The target is the C-terminal domain-containing protein of the ubiquitin 3 binding protein But2 type, from Hypoxylaceae.

Target sequence: MRFTPLTTTTLLAAAAAATQAATTACFEQAPSALGFPINFDITPTRPNAISFLVGAEHTGPCTLVAKFPAGYPITSTGSDLVNVTALDGPAQGALVGALRFRADGTTTVINSFVCADVMAYELAIAQGEGEVRFSEIQGAGLFMEVGDCF

Starting binder: QLFQYRRIYTDEEYELFRVEVDFRNGLVSPEEFRRYVRENADLIRQLRRDAQQYRRFFARELATFTPFQRRIFEQQIENQREFWRTLERYLNQ

Co-folded model of the target and the binder:
Amino acid sequence: MRFTPLTTTTLLAAAAAATQAATTACFEQAPSALGFPINFDITPTRPNAISFLVGAEHTGPCTLVAKFPAGYPITSTGSDLVNVTALDGPAQGALVGALRFRADGTTTVINSFVCADVMAYELAIAQGEGEVRFSEIQGAGLFMEVGDCF
Amino acid sequence: QLFQYRRIYTDEEYELFRVEVDFRNGLVSPEEFRRYVRENADLIRQLRRDAQQYRRFFARELATFTPFQRRIFEQQIENQREFWRTLERYLNQ
């Protein structure tokens, strides 16, 4: 079986940047993905799931946040309160937060945890009929803040 | 092991993702989007090749996924189909 780490075989500059990032007190991690954008379309019958590959070497804190630039496209109809449930990692099986997504440039803290190697969450309309749609890209969506970022 | 690998995208690739999001949300006109795709066609074709290789890598590793990882992977396949269908529509114009 052949394994080629895409990040390590591609760029010497990427390796140097990773080294510098490893010396910081905290960093922000996007959800694991096949690629961007990651499209969310959350309805009462279609919860959406995400995961973060934090790494076992990190102990905490890990803070789940949502943020969107001012004016970023978020579409909602009906009920737009979204429940966040832990699927894997700390607090597995529990409701860990609820929020309405806002494109106003602020960072909303959902919850904070001890870090785990993999952390996963489900997003679902909290109650009633509703739909929330947005796309995850760099700087817009859900992120894990690893370390003392606050 | 599979979740330990992360893709690093260039600023140009992140701009492409934002432009496509803005287009689907009516913030970029069809005429503007068509021009953008034409002007960035080589980047888009290279990204498509890279994405296909990356997806094939994940598909080979699917048997090692937990049920949660499989659910997330399958959701992401569908999300990426929408992105590529949009780009492919304009790529050959």
């Amino acid at each position: 079986m052949r394994f080629t780490p895409l990040t390590t075989t591609t760029l010497l500059a990427a390796a140097a940047a990773a080294t510098q990032a490893a010396t910081t007190a905290c960093f922000e991690q996007a959800p694991s993905a096949l690629g961007f954008p990651i499209n969310f379309d959350i309805t009462p019958t279609r919860p959406n799931a995400i995961s973060f590959l934090v790494g076992a070497e990190h102990t905490g804190p890990c803070t789940l946040v949502a943020k969107f630039p001012a004016g970023y496209p978020i579409t909602s109809t009906g009920s737009d309160l979204v429940n966040v449930t832990a699927l894997d990692g700390p607090a597995q099986g529990a409701l860990v937060g609820a929020l309405r997504f806002r494109a106003d440039g602020t960072t909303t803290v959902i919850n904070s945890f001890v870090c785990a190697d993999v952390m996963a969450y489900e997003l679902a309309i909290a109650q009633g009929e509703g739909e929330v749609r947005f796309s995850e890209i760099q700087g817009a969506g859900l992120f894990m803040e690893v370390g003392d970022c606050f | 092991q599979l979740f330990q690998y992360r893709r690093i995208y260039t600023d140009e690739e992140y701009e492409l993702f934002r432009v496509e999001v803005d287009f689907r949300n009516g913030l970029v006109s069809p005429e503007e989007f068509r021009r953008y795709v034409r002007e960035n066609a080589d980047l888009i074709r290279q990204l498509r090749r890279d994405a296909q290789q990356y997806r094939r890598f994940f598909a080979r590793e699917l048997a090692t996924f937990t049920p949660f990882q499989r659910r997330i992977f399958e959701q992401q396949i569908e999300n990426q189909r929408e992105f590529w269908r949009t780009l492919e529509r304009y790529l050959n114009q």

Every structure and binding outcome here is a computed prediction, and none has been measured.

## Round 1: R71K and E82F

R71K with E82F in the binder is expected to lower affinity for the target sharply. R71, on helix 3, forms a salt bridge with target E122, whereas K71 keeps the charge but finds no stable partner. Position 82 only grazes target N39 before and after, and the pose shifts. The lost bridge may contribute, but the two mutations cannot be separated. The starting binder remains the incumbent.

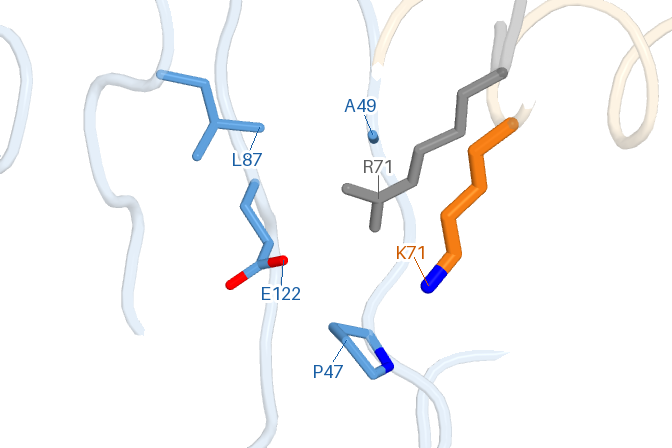
R71K near target P47, A49, L87 and E122, with the old side chain gray, the new one orange and target residues blue. Each close-up shows one of several predicted models, with close polar atoms joined by dashes; the text counts only contacts that most of the models share.

## Round 2: D22Y and R71W

The model suggests that D22Y with R71W leaves affinity higher than before. On helix 1, D22 hardly reaches target P73, while Y22 packs against target Y72 and P73. W71 gives up the salt bridge to rest on target A49, so that bridge is not indispensable. Both rings plausibly bury nonpolar surface, though neither can be credited alone. Both mutations enter the incumbent.

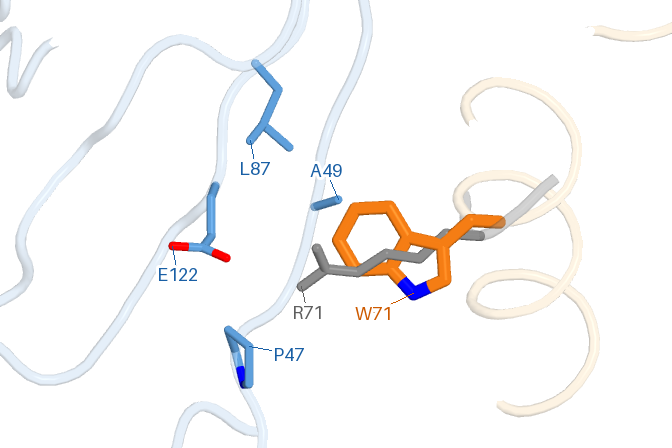
R71W beside target P47, A49, L87 and E122.

## Round 3: F17L and I77F

F17L with I77F is predicted to render the binder far less potent at binding the target. In the incumbent, F17 on helix 1 lies against target F36 and P37, and I77 on helix 3 against target L34. The mutant cannot be placed with confidence, so there are no new contacts to show which change matters. The pair is dropped.

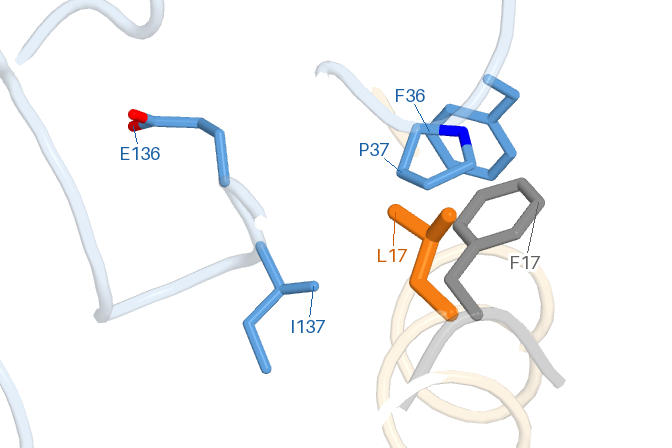
F17L with target F36, P37, E136 and I137.

## Round 4: I72L

I72L in the binder is expected to leave affinity essentially intact. Either side chain packs from helix 3 onto target A49, suggesting that this contact is indifferent to where the aliphatic chain branches. The incumbent keeps I72.

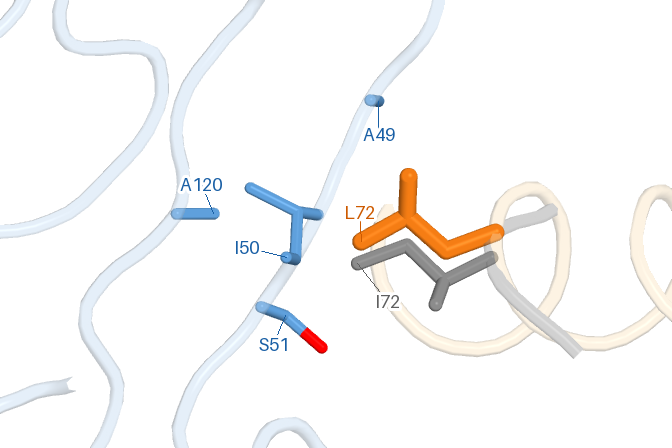
I72L with target A49, I50, S51 and A120.

## Round 5: F17L

The model suggests that F17L alone leaves affinity far lower than before. Again no reliable pose emerges, so this mutation suffices to reproduce the result of round 3. Leucine is hydrophobic, but probably cannot replace the flat ring that F17 lays against target F36 and P37. F17 stays.

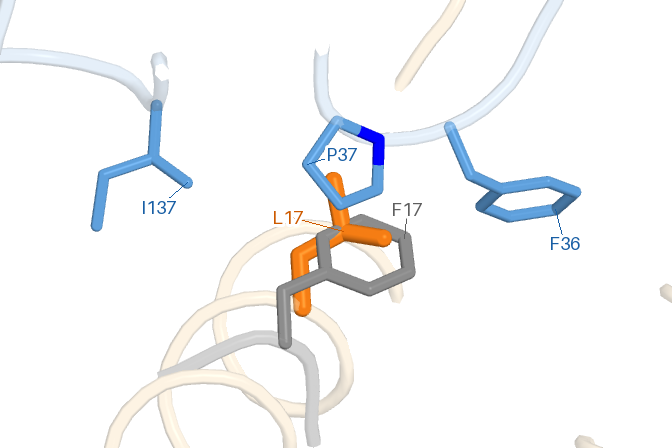
F17L near target F36, P37 and I137.

## Round 6: F73W and E78V

F73W with E78V renders the modelled binder neither more nor less potent. On helix 3, W73 packs against target L34 as F73 does, so there seems to be room for a larger ring. Position 78 makes no lasting contact as either residue. Neither mutation is kept.

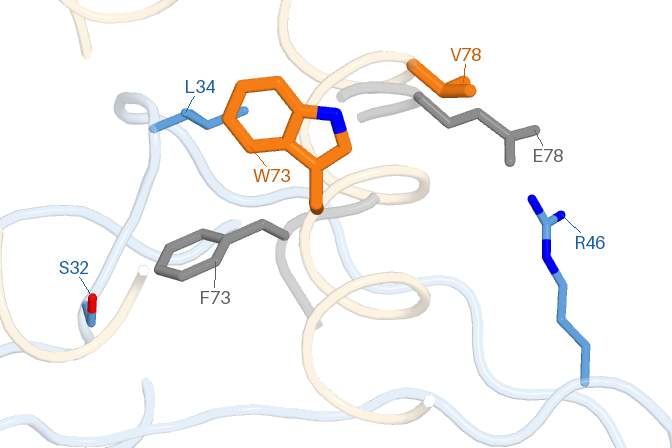
F73W and E78V with target S32, L34 and R46.

## Round 7: Y14S and V21T

Y14S with V21T is expected to lower affinity sharply. S14 retains the contact of Y14 with target Q138 and adds a hydrogen bond. V21 packs against target P37, Y72 and S135, but the similarly sized, more polar T21 only skims that area. The pose shifts, and binder F17 and Q80 lose contacts with target P37, while binder R24 loses its bond to target N39. A hydroxyl may suit the largely nonpolar site at 21 poorly, although V21T is not tested alone. The incumbent stands.

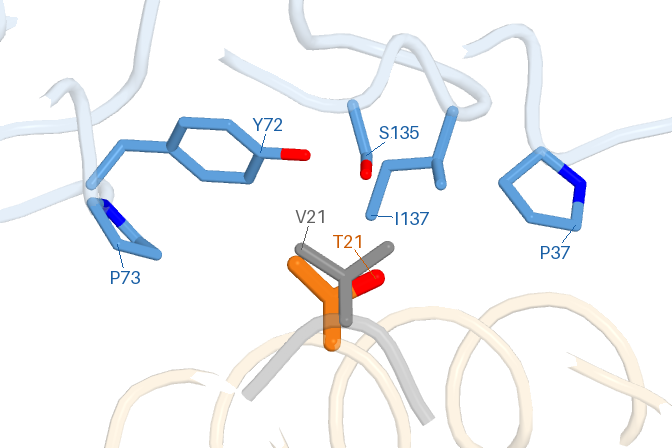
V21T among target P37, Y72, P73, S135 and I137.

## Round 8: R6P and I8P

The model suggests that R6P with I8P leaves affinity higher than before. Both lie in the binder's N-terminal loop. R6 hydrogen-bonds to target Q29 and the backbone of target L53 and V54, whereas P6 merely brushes target P5. Position 8 has no steady partner either way.

The pose shifts, with binder L2 settling on target L53, and binder F3 and Y5 pairing backbone to backbone with target A33. Proline restricts backbone motion, so the pair may hold the loop in a shape suited to these contacts. Both are carried forward.

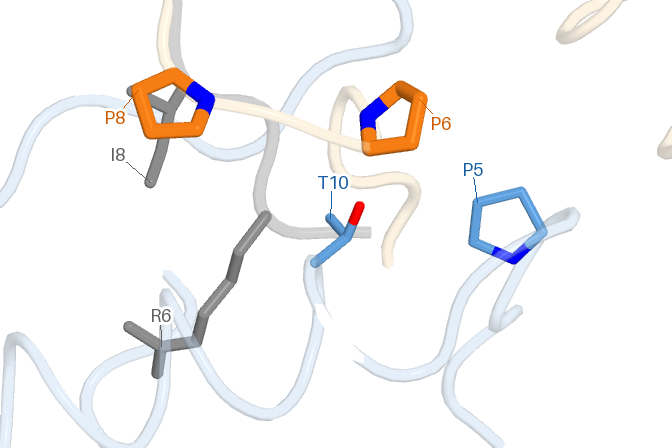
R6P and I8P near target P5 and T10, with the old binder laid onto the new pose.

## Round 9: Q1Y and F17L

Q1Y with F17L is predicted to render the binder less potent. At the N-terminus, Y1 packs on target V118, where Q1 only grazes target F3. L17 keeps target F36 but loses P37, and binder Y14 also leaves target F36. Given round 5, F17L is the likelier cause. Both are discarded.

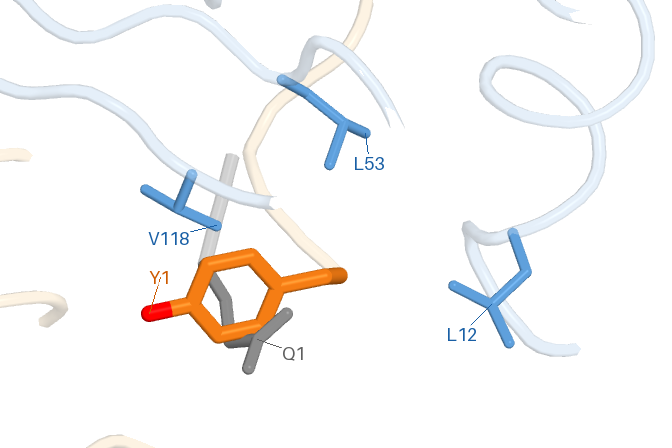
Q1Y with target L12, L53 and V118, the old binder laid onto the new pose.

## Round 10: F17L

F17L alone, now in the proline-bearing incumbent, is expected to lower affinity greatly. L17 touches target F36 and I137 in place of F36 and P37, while binder Y14 and Q80 lose their contacts with target F36. The ring may help seat its neighbours around this target loop. F17 is retained.

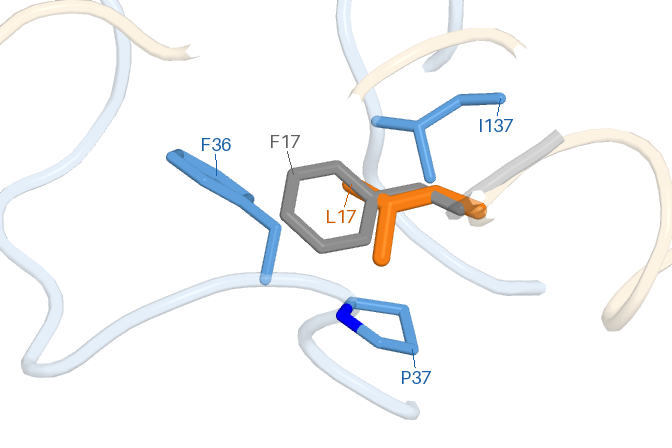
F17L beside target F36, P37 and I137.

## Round 11: Q76V

The model suggests that Q76V leaves affinity far lower than before. V76, on helix 3, still packs against target A33 and L34, but cannot make the hydrogen bond from Q76 to the L34 backbone. Binder L2 also loses target L53. Valine is short, β-branched and a poor helix former, so shape may matter more than the missing bond. Q76 stays.

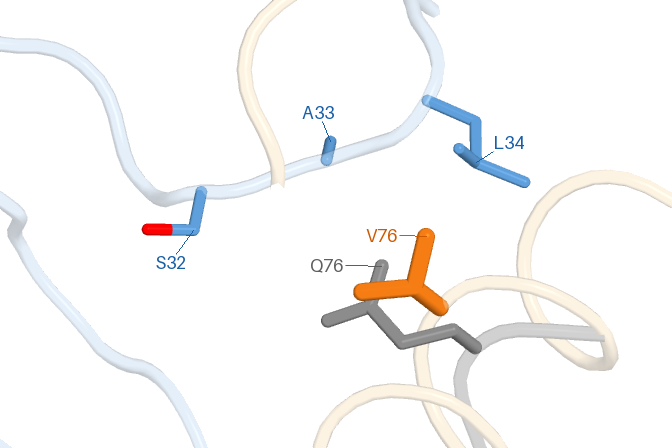
Q76V with target S32, A33 and L34.

## Round 12: N79S

N79S is predicted to render the binder more potent. Both residues pack from helix 3 against target I38 and N39. N79 hydrogen-bonds to target N39 through its own backbone, whereas S79 uses its hydroxyl to reach the N39 backbone.

Nearby, binder Q75 gains a bond to the backbone of target A49, Q76 packs on target I38, and E82 bonds to target N39, although binder Y9 and Y14 lose contacts with target F36. The smaller side chain probably lets the helix sit more snugly. S79 joins the incumbent.

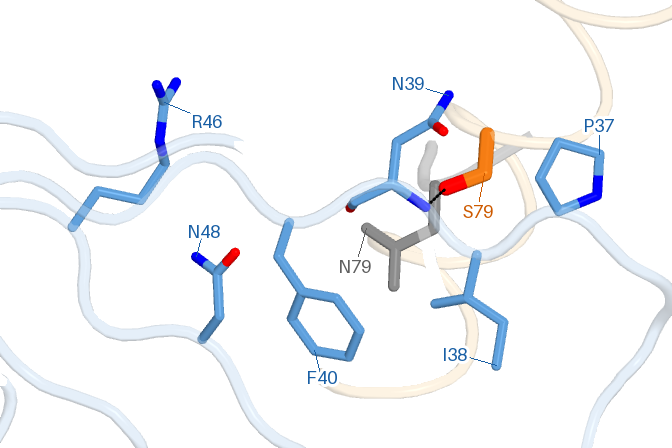
N79S among target P37, I38, N39, F40, R46 and N48.

## Round 13: L2G and Y14N

L2G with Y14N is expected to leave affinity about intact. G2 gives up the packing of L2 on target S32, L53 and V118, while N14 keeps the contact with target Q138 and adds a hydrogen bond. Binder F17 trades target P37 for I137, so that P37 contact alone seems not to explain its importance. Either the large side chains at 2 and 14 add little, or the changes offset each other. Neither is adopted.

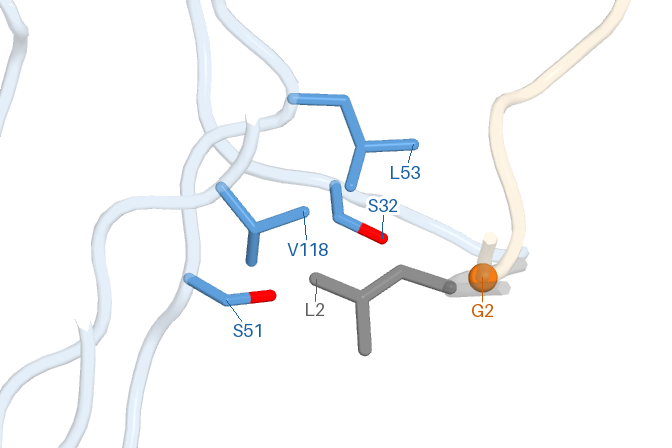
L2G near target S32, S51, L53 and V118.

## Round 14: R24S and F68Y

The model suggests that R24S with F68Y leaves affinity roughly where it was. S24, on helix 1, loses the hydrogen bonds of R24 to target N39 and S135. On helix 3, F68 packs against target L87 and A120, while Y68 keeps A120 and hydrogen-bonds to target D88. The new bond may offset the loss, or these polar contacts may be worth little. The incumbent is unchanged.

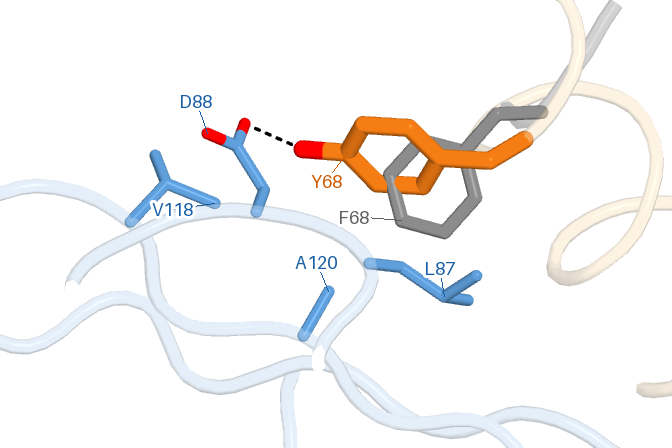
F68Y with target L87, D88, V118 and A120.

## Round 15: Q76L and I77A

Q76L with I77A renders the modelled binder about as potent as before. L76 loses the bonds from Q76 to the backbone of target S32 and L34, but packs against target A33, L34 and I38. A77 nearly loses the contact of I77 with target L34, which binder Q80 now touches. Leucine cannot make those bonds any more than valine can, so the contrast with round 11 points to reach or helix preference, though I77A clouds the comparison. Neither is kept.

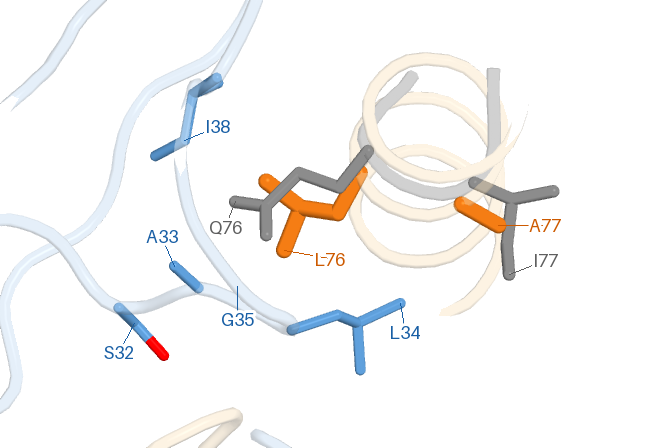
Q76L and I77A with target S32, A33, L34, G35 and I38.

## Round 16: E20D and N25L

E20D with N25L is expected to lower affinity sharply. On helix 1, E20 only grazes target P37, and N25 packs against target P73. The mutant has no trustworthy pose, and these modest contacts do not explain so large a change. Both are dropped.

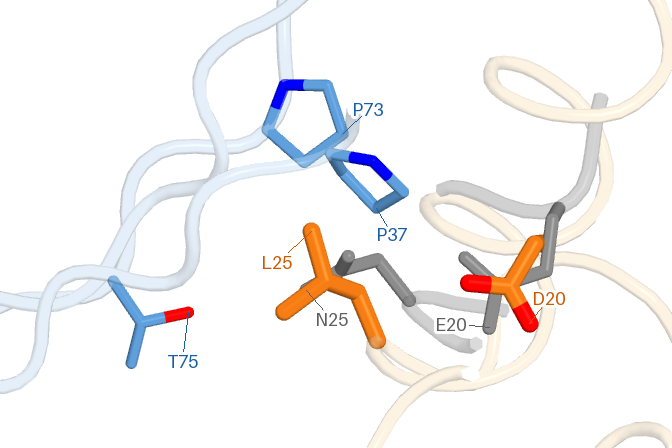
N25L and E20D near target P37, P73 and T75.

## Round 17: Y14H and F68H

The model suggests that Y14H with F68H leaves affinity about where it was. H14 packs on target Q138 as Y14 does, and H68 moves from target L87 and A120 to D88. Both sites appear to accept a smaller, polar ring. The incumbent stands.

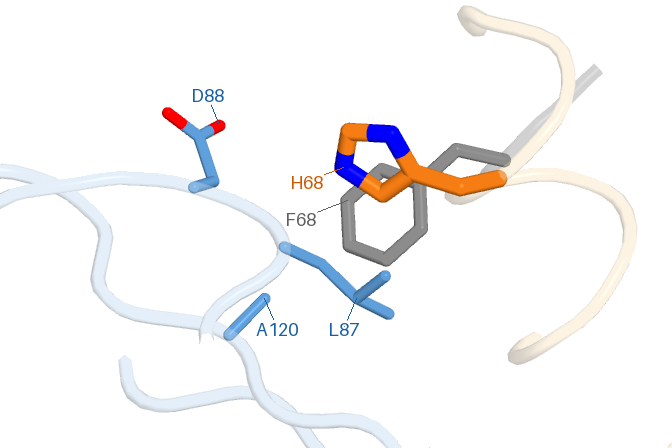
F68H with target L87, D88 and A120.

## Round 18: I77M

I77M is predicted to render the binder neither more nor less potent. Methionine packs against target L34 as isoleucine does, suggesting a loose shape requirement. I77 stays.

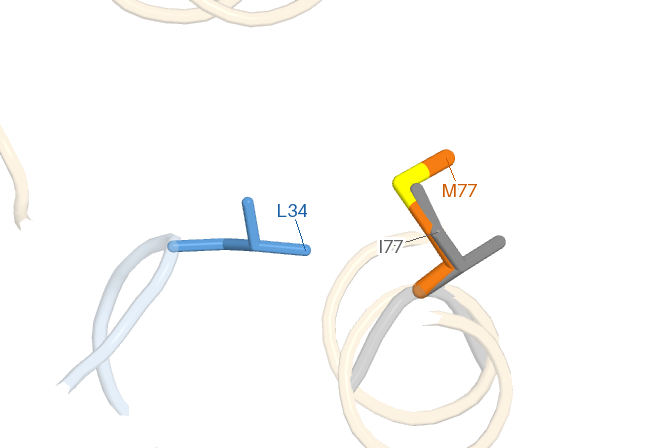
I77M beside target L34.

## What the predictions favor

The best design is the incumbent from round 12, carrying R6P, I8P, D22Y, R71W and N79S. It has a confidently modelled interface and is predicted to bind far better than the starting binder.

Final binder: QLFQYPRPYTDEEYELFRVEVYFRNGLVSPEEFRRYVRENADLIRQLRRDAQQYRRFFARELATFTPFQRWIFEQQIESQREFWRTLERYLNQ

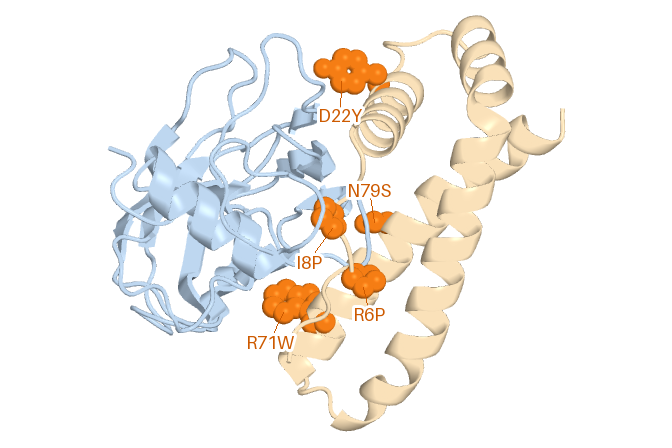
The final complex, with the target pale blue, the binder pale orange and side chains that differ from the start as orange spheres.

The predictions favor a binder that surrounds the target loop from S32 to P37 with nonpolar side chains. Binder F3, Y5, Y54, F58, F73 and I77 gather around target L34, while F17, V21 and F83 cover target P37, with F17 also on target F36. Phenylalanine at 17 is the clearest preference, and small, nonpolar V21 is worth keeping on less direct evidence.

On either side, the predictions favor aromatics, introduced as a pair: Y22 on target Y72 and P73, and W71 on target P47, N48, A49, L87 and E122. They also favor a small hydroxyl at binder position 79 against target N39, prolines at 6 and 8, and glutamine or possibly leucine at 76. Binder positions 2, 14, 24, 68, 72, 73, 77 and 78 tolerate substitutions, though most are tested only in pairs.

The mutations to avoid are F17L and Q76V, each predicted to weaken binding greatly on its own. The pairs R71K with E82F, Y14S with V21T, and E20D with N25L are also strongly disfavored, with the responsible member unresolved.